# Shaping a helical minibinder against the tail terminator

The site on the tail terminator poses a problem of mixed chemistry. Its strands, with an adjoining helix and loops, expose aromatic and aliphatic side chains among charged and polar ones. A binder must bury nonpolar surface while compensating the polar groups that it deprives of water.

Target sequence: MAIGFPEWWNVGQAGYPNIQKLMRKAFDGLLTNVELTSWFPKPSVYEAQLESGGAYLRFYRTGGRINREEKRDEPKVQIAALTRSSDDSWELIEFVRQVLEEGYGQAAAVVPGTIYTLYAAGEVVGPQLIPELLADDRLVPITYELHTRRPKGLPNYRQALGL

Starting binder, 84 residues in three helices: SEEVERFFERFRRDYERRLREAARQSDDVARHIATYLIDVYGLRLGYVVDGLPPDEAERVYGRFDRLSDEATRRFNEFLRRKNQ

Computed backbone of the complex, before any changes:
């Protein structure tokens, strides 16, 4: 069964974007042999993928909230590189950091293939690893604060609600 | 097995201790570390289950999934109470 929304709600285009999906689209087409995801599969699956030379880039919202005064959402997203080697994971995460800092961090931009603008407001947590676990540091995470806005031309929601 | 039990005992203690320490610094650091710990222990679990029969390995991974979900719920509850 699907959720039944009222007719005035334009599904997928009527509010702030799903930031995890938007981030995947922002990186879509930039990398080869990298699975863009919001979840890692279970270890038996991802270990096989890593052994074959594949990699993962996961986008997971950890927090953030709407800023009413600025009329934007301010999600915090963990971005994690998982590859078969530490060197590849550090390189992959550095690629992500440069796309965010030099791309979406210089100025907000429409994510290709979407109606949404994305701005990378800044790195909240850089790579922070636990020293006693570094022997298997194929996973390198960062956390970024991102800003998004609703699309233009939205209906008057107070009128739609009879308020 | 004894190695599996030692793994889960360490995971449970390490997760709560490190998250409480990280939360004293900031909620952002704590959330970063929480996700990282679960992922890293998932990777380490692969070595623990190496050589086990496939059905036993699957049960061990399933246990890890359940424990990590429970740990995440307790952590989110802790942060909510801390911020009240």
């Amino acid at each position: 069964m699907a959720i039944g929304f009222p007719e005035w709600w334009n599904v997928g285009q009527a509010g702030y974007p799903n930031i995890q999906k938007l981030m995947r689209k922002a990186f879509d087409g930039l990398l080869t042999n990298v699975e863009l995801t919001s979840w890692f599969p279970k270890p038996s699956v991802y270990e096989a993928q890593l052994e074959s030379g594949g990699a993962y880039l996961r986008f997971y919202r950890t927090g953030g909230r709407i800023n009413r005064e600025e009329k934007r959402d301010e999600p915090k997203v963990q971005i994690a590189a998982l590859t078969r080697s530490s060197d590849d994971s550090w390189e992959l995460i550095e690629f992500v950091r440069q796309v965010l800092e030099e791309g979406y961090g210089q100025a907000a931009a429409v994510v290709p293939g979407t109606i949404y603008t994305l701005y990378a407001a800044g790195e909240v947590v850089g790579p922070q690893l636990i020293p006693e676990l570094l022997a298997d540091d194929r996973l390198v995470p960062i956390t970024y604060e991102l800003h998004t806005r609703r699309p233009k031309g939205l209906p008057n929601y107070r009128q739609a609600l009879g308020l | 097995s004894e190695e599996v039990e030692r793994f889960f005992e360490r995971f449970r203690r390490d997760y709560e201790r490190r998250l409480r320490e990280a939360a004293r610094q900031s909620d952002d650091v704590a959330r970063h570390i929480a996700t990282y710990l679960i992922d890293v222990y998932g990777l380490r679990l692969g070595y623990v289950v190496d050589g086990l029969p496939p059905d036993e390995a699957e049960r061990v991974y399933g246990r890890f999934d359940r424990l990590s979900d429970e740990a995440t719920r307790r952590f989110n509850e802790f942060l909510r109470r801390k911020n009240q």

All structures and binding effects described here are computed, and none has been tested by experiment. Each round mutates the reference, meaning the best design so far. Residues belong to the binder unless assigned to the target.

## Round 1: I33V/V40I/Y47F/E58L

Three conservative mutations fall in helix 2, while Glu58 in helix 3 loses its charge. The starting design has no reliable placement on the target, so the old residues' contacts are unknown. Of the two designs, the reference is predicted to bind better. The variant cannot be placed either, leaving the loss unexplained.

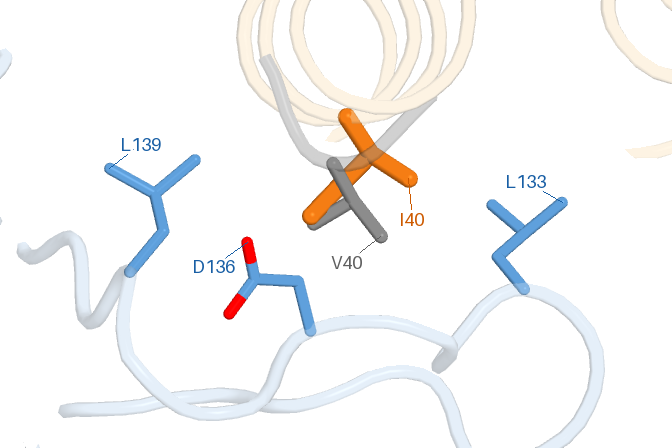
V40I near target Leu133, Asp136 and Leu139, with the old side chain gray, the new one orange and target residues blue. Throughout, dashed lines are the polar contacts of just the one model drawn; some don't hold up in repeat predictions, and the text doesn't count them.

## Round 2: H32L/Y36V

Aliphatic side chains replace two polar rings in helix 2, neither with a known partner. Introducing them is expected to lower binding. No defined complex emerges, although the loss of two hydrogen-bonding groups is a possible cause.

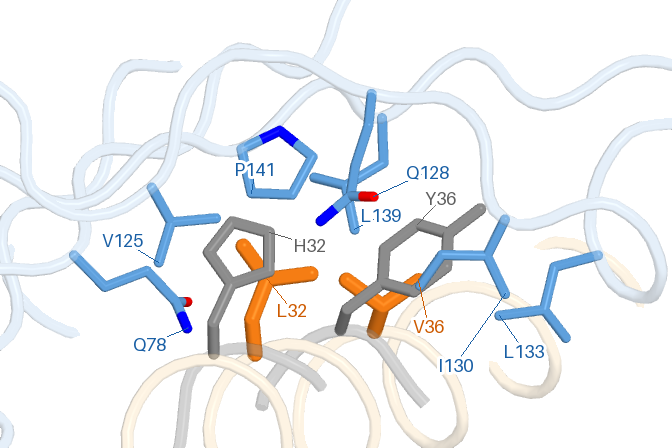
H32L/Y36V near target Gln78, Val125, Ile130 and Pro141.

## Round 3: R10Q/R18K/D39N/Y61R

Arg10 and Asp39 become neutral amides, Arg18 becomes lysine, and Tyr61 gives way to a cation; none has assignable contacts. The binder ends up with weaker predicted binding. Its placement remains uncertain and offers no explanation.

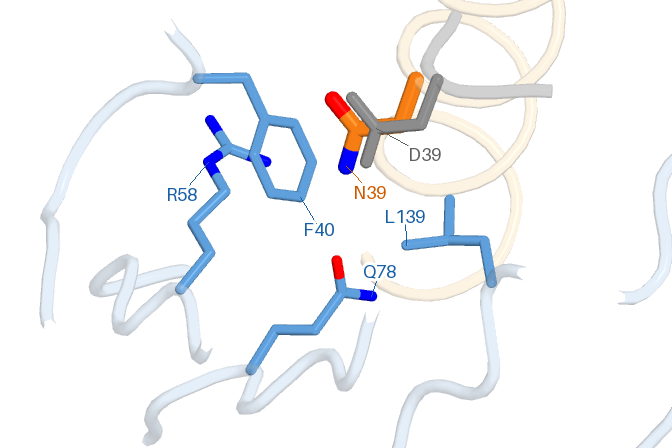
D39N near target Phe40, Arg58, Gln78 and Leu139.

## Round 4: R18E/D39N/Y47R/F78A

D39N now accompanies a charge reversal in helix 1 and the removal of aromatic rings from helices 2 and 3, again at positions without known partners. In the prediction, this set seems to hurt binding. Without a settled complex, the cause cannot be traced.

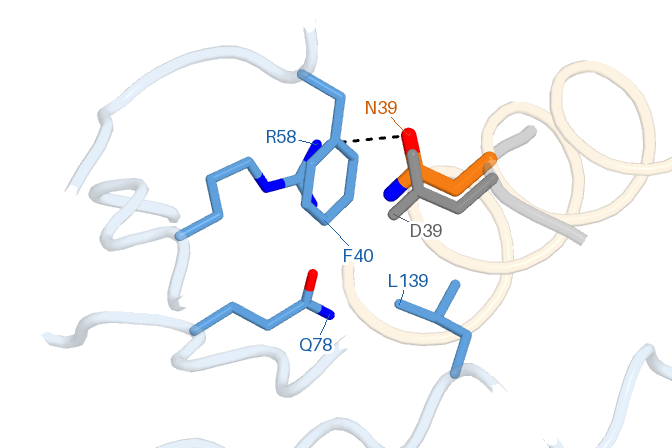
D39N beside target Phe40, Arg58, Gln78 and Leu139.

## Round 5: T35V/V40L

In helix 2, Thr35 trades its hydroxyl for a methyl group and Val40 gains a carbon; neither has established contacts. Of the two designs, the variant is by far the better predicted binder, and it becomes the reference.

A defined complex now appears. Val35 rests against target Tyr60 and Gln78 on the strands, while Leu40 reaches target Ile130, Leu133 and Leu139. Valine is probably easier to bury than threonine, and leucine may span a gap to the hydrophobic cluster, but their contributions cannot be separated.

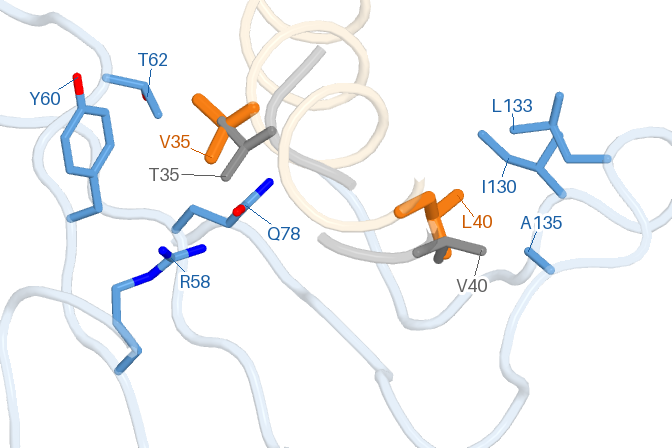
T35V/V40L near target Tyr60, Gln78, Ile130 and Leu133.

## Round 6: R31N/H32Y/Y36D/Y61M

Arg31 touches target Thr62, and Tyr61 touches target Pro43. His32 hydrogen-bonds to target Gln78 and Thr143. Tyr36 lies among target Ile130, Leu139 and Pro141 and hydrogen-bonds to the target backbone. Introducing these mutations is predicted to lower binding sharply.

The variant loses its defined placement. Plausibly, tyrosine is too large for the histidine's site, and aspartate puts charge where a ring covered nonpolar surface.

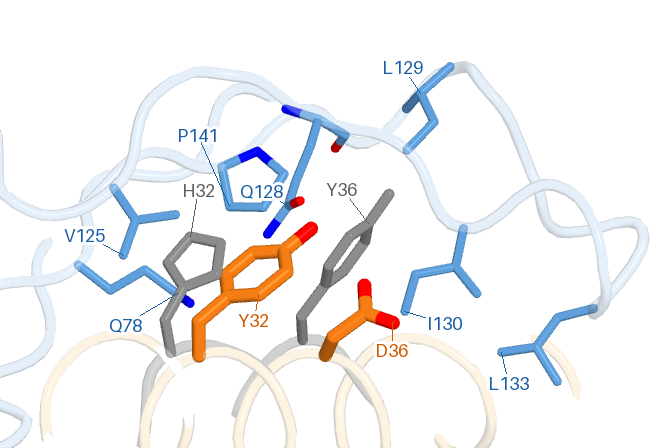
H32Y/Y36D overlaid on the reference pose, near target Gln78, Val125, Ile130 and Pro141.

## Round 7: I33N/D39V/Y47H/D50S

Along helix 2, Ile33 grazes target Gln128 and Ile130, Tyr47 grazes target Glu47 and Arg138, and Asp50 has no persistent partner. Asp39 forms a salt bridge with target Arg58 and lies against target Phe40 and Leu139. With these mutations, the design ends up binding better in the model and becomes the reference.

Val39 gives up the salt bridge but keeps both hydrophobic neighbours, which may suit it better than a carboxylate. His47 meets target Pro43 and hydrogen-bonds to target Tyr46 and Glu47, possibly securing this end of the helix. Positions 33 and 50 change little in their contacts.

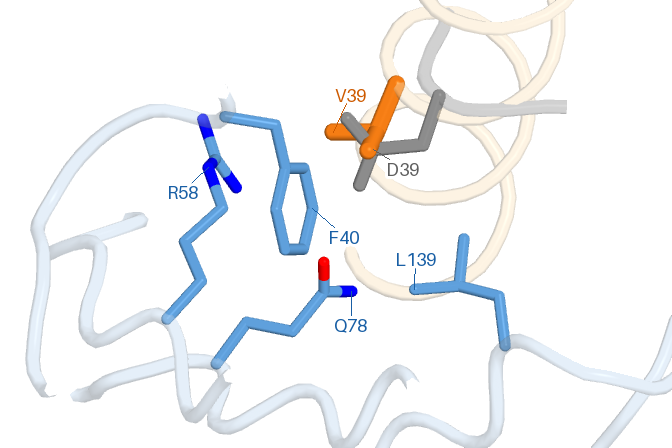
D39V near target Phe40, Arg58, Gln78 and Leu139.

## Round 8: D28Y/V35T/Y36H/L40F

Asp28 pairs with target Lys76, and Val35 sits on target Tyr60, Thr62 and Gln78. Tyr36 and Leu40 both touch target Leu139 and nearby nonpolar residues. This combination seems to hurt predicted binding severely.

No reliable complex remains. The lost ion pair, the restored hydroxyl at 35 and the altered shapes at 36 and 40 could each contribute.

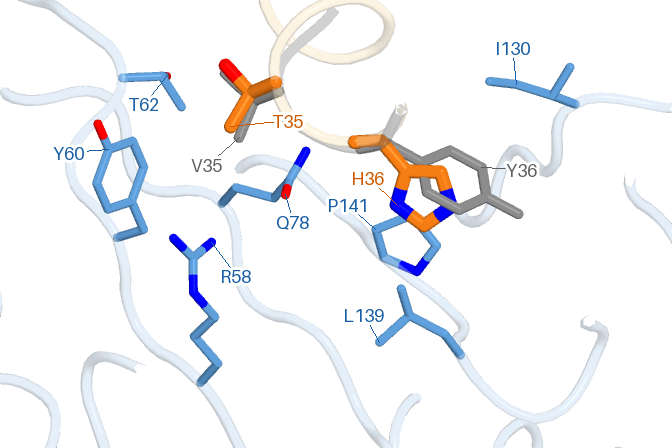
Y36H/V35T overlaid on the reference pose, near target Tyr60, Gln78, Leu139 and Pro141.

## Round 9: D28L/R44Q

Two helix 2 charges are removed. Asp28 touches target Val124 as well as Lys76, whereas Arg44 only brushes target Leu133 and Asp136. Between variant and reference, the prediction strongly favors the reference.

The variant has no settled position. Losing the Asp28 salt bridge is the likelier cause, consistent with round 8, though neither round isolates it.

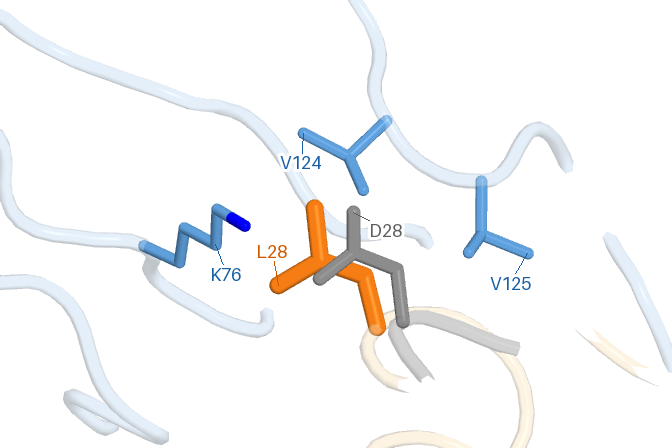
D28L overlaid on the reference pose, near target Lys76, Val124 and Val125.

## Round 10: Y15F/E21A

In helix 1, Tyr15 makes no lasting target contact, and Glu21 lies near the like charge of target Glu132. Introducing the pair is expected to leave binding about the same, and the reference is retained.

Neither new residue engages the target. The repulsion that is removed may have been weak, perhaps screened by water.

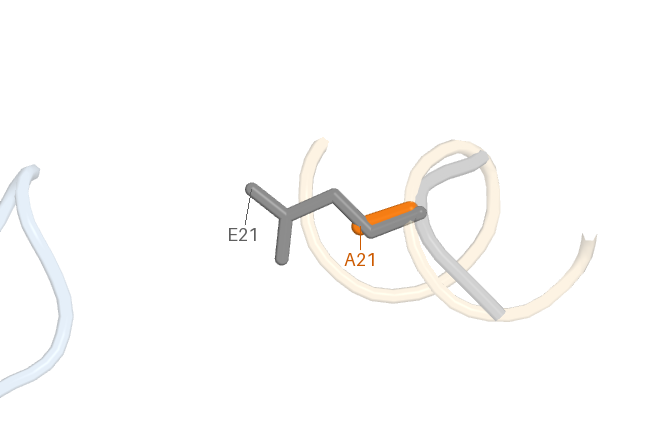
E21A, with no target residue close enough to draw.

## Round 11: R10E/R18F/F64V/Q84R

Of these four residues, only Arg18 steadily engages the target, touching its Ile130 and forming a salt bridge with its Glu132. The binder ends up with poorer computed binding.

Phe18 loses both contacts, Glu10 merely skims target Leu134, and the other two stay off the interface. The uncompensated loss at 18 may explain the decline.

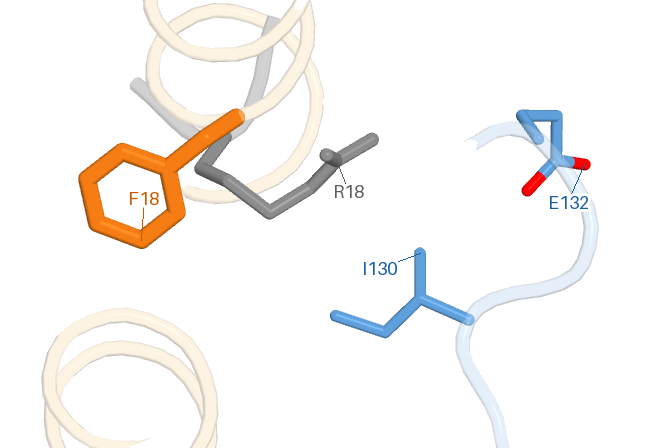
R18F near target Ile130 and Glu132.

## Round 12: R31A/Y36F/V39E/L43Y

Arg31 contacts target Thr62, while Tyr36, Val39 and Leu43 all meet target Leu139. The last two also touch target Phe40, and Leu43 reaches target Tyr46 and Leu82. The mutations appear very damaging to modelled binding.

The binder can no longer be placed reliably. A charge at 39 and a larger, more polar side chain at 43 probably fit this hydrophobic patch poorly, although the other mutations may share responsibility.

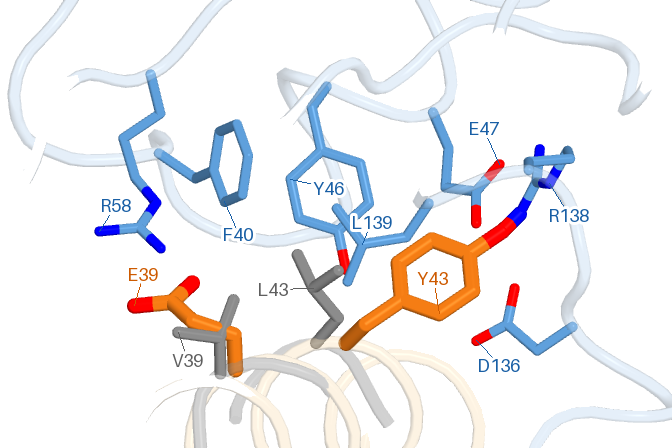
L43Y/V39E overlaid on the reference pose, near target Phe40, Tyr46, Arg58 and Leu139.

## Round 13: Y15F/R18L/E21A/F75L

The round 10 pair returns with replacements for Arg18, the partner of target Glu132, and Phe75, which lies off the interface in helix 3. Of the two designs, the better predicted binder is the variant, which becomes the reference.

Leu18 lies against target Glu132 and Leu133. Ala21 also touches that glutamate, and Arg17 hydrogen-bonds to its backbone. Smaller side chains may let helix 1 settle against this loop. Since Y15F/E21A alone is neutral, the gain probably requires R18L or F75L, and the contacts point toward R18L.

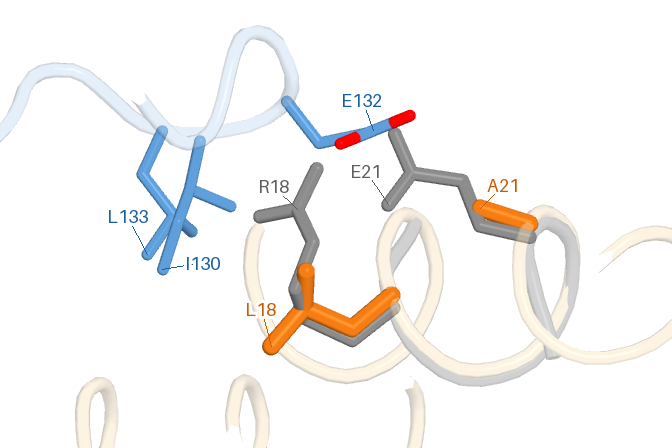
R18L/E21A near target Ile130, Glu132 and Leu133.

## Round 14: A34N/V35T/V39D/L40A

Ala34 has no regular partner. Val35 covers target Tyr60, Thr62 and Gln78, Val39 meets target Phe40, Arg58 and Leu139, and Leu40 now touches target Asp136. Introducing this set is predicted to weaken binding greatly.

The complex remains defined. Asp39 regains its salt bridge to target Arg58 but loses the hydrophobic contacts, Thr35 loses target Thr62, and Ala40 touches target Ala135. The ion pair apparently cannot repay the lost packing.

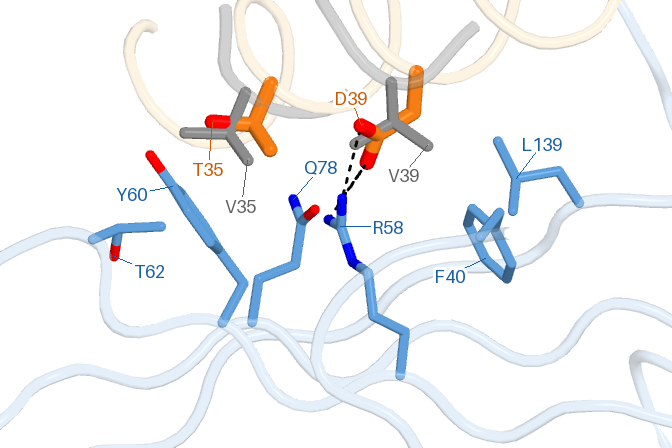
V35T/V39D near target Phe40, Arg58, Tyr60 and Thr62.

## Round 15: L18M/Q25W/V29A/L40M

Leu18 contacts target Glu132 and Leu133, and Leu40 contacts target Asp136. Gln25, in a loop, and Val29 lightly touch target Glu132 and Val125, respectively. With these changes, the design ends up binding worse in the model.

Trp25 reaches target Ile130 and Met40 adds target Ala135, but Met18 disengages. That loss may outweigh the additions; as with phenylalanine, hydrophobicity alone seems insufficient at 18.

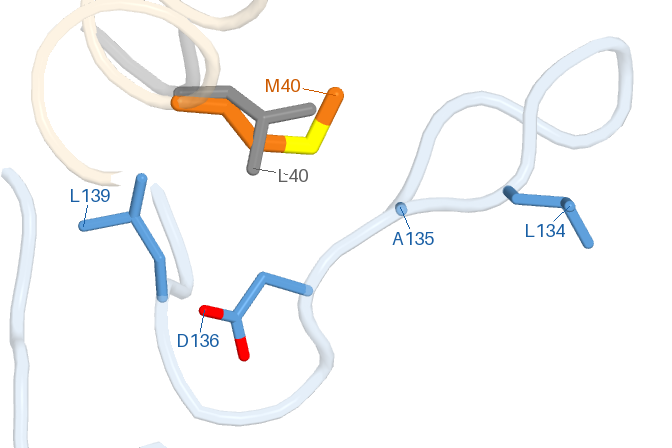
L40M near target Leu134, Ala135, Asp136 and Leu139.

## Round 16: A34H

Ala34, in helix 2 and without a steady target contact, gains an imidazole ring. The mutation seems to help predicted binding and is carried forward.

His34 makes no steady contact either, so the interface does not explain the gain, even though it belongs to this mutation alone.

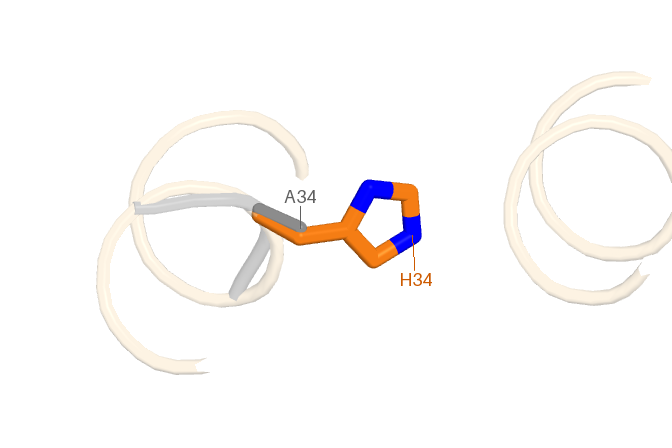
A34H, with no target residue close enough to draw.

## The resulting design and its interface

The best design carries Y15F/R18L/E21A/I33N/A34H/T35V/D39V/V40L/Y47H/D50S/F75L, from rounds 5, 7, 13 and 16. Its interface is confidently modelled, and its predicted binding far exceeds that of the start.

Final sequence: SEEVERFFERFRRDFERLLRAAARQSDDVARHNHVYLIVLYGLRLGHVVSGLPPDEAERVYGRFDRLSDEATRRLNEFLRRKNQ

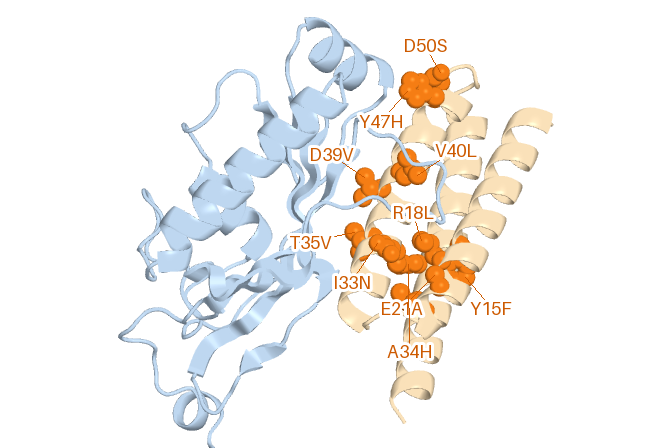
The final complex, with the target pale blue, the binder pale orange and side chains that differ from the start as orange spheres.

The predictions favor an interface carried by helix 2, with a nonpolar middle and polar ends. In the middle, compact Val35 and Val39 cover target Tyr60, Phe40 and Leu139, supported by leucines at 40 and 43, while Tyr36 combines broad packing with hydrogen bonds to the target backbone. At one end, Asp28 pairs with target Lys76 and His32 hydrogen-bonds to target Gln78 and Thr143; at the other, His47 does so with target Tyr46 and Glu47. Helix 1 adds Leu18 and a small Ala21 against the target's Glu132 loop. Histidine is favored at 34 for reasons that remain unclear.

The predictions disfavor removing the acid at 28, replacing His32 or Tyr36, placing threonine at 35 or an acid at 39, and putting aromatic rings at 18, 40 or 43. Because these mutations occur in groups, each warning is an inference about its position.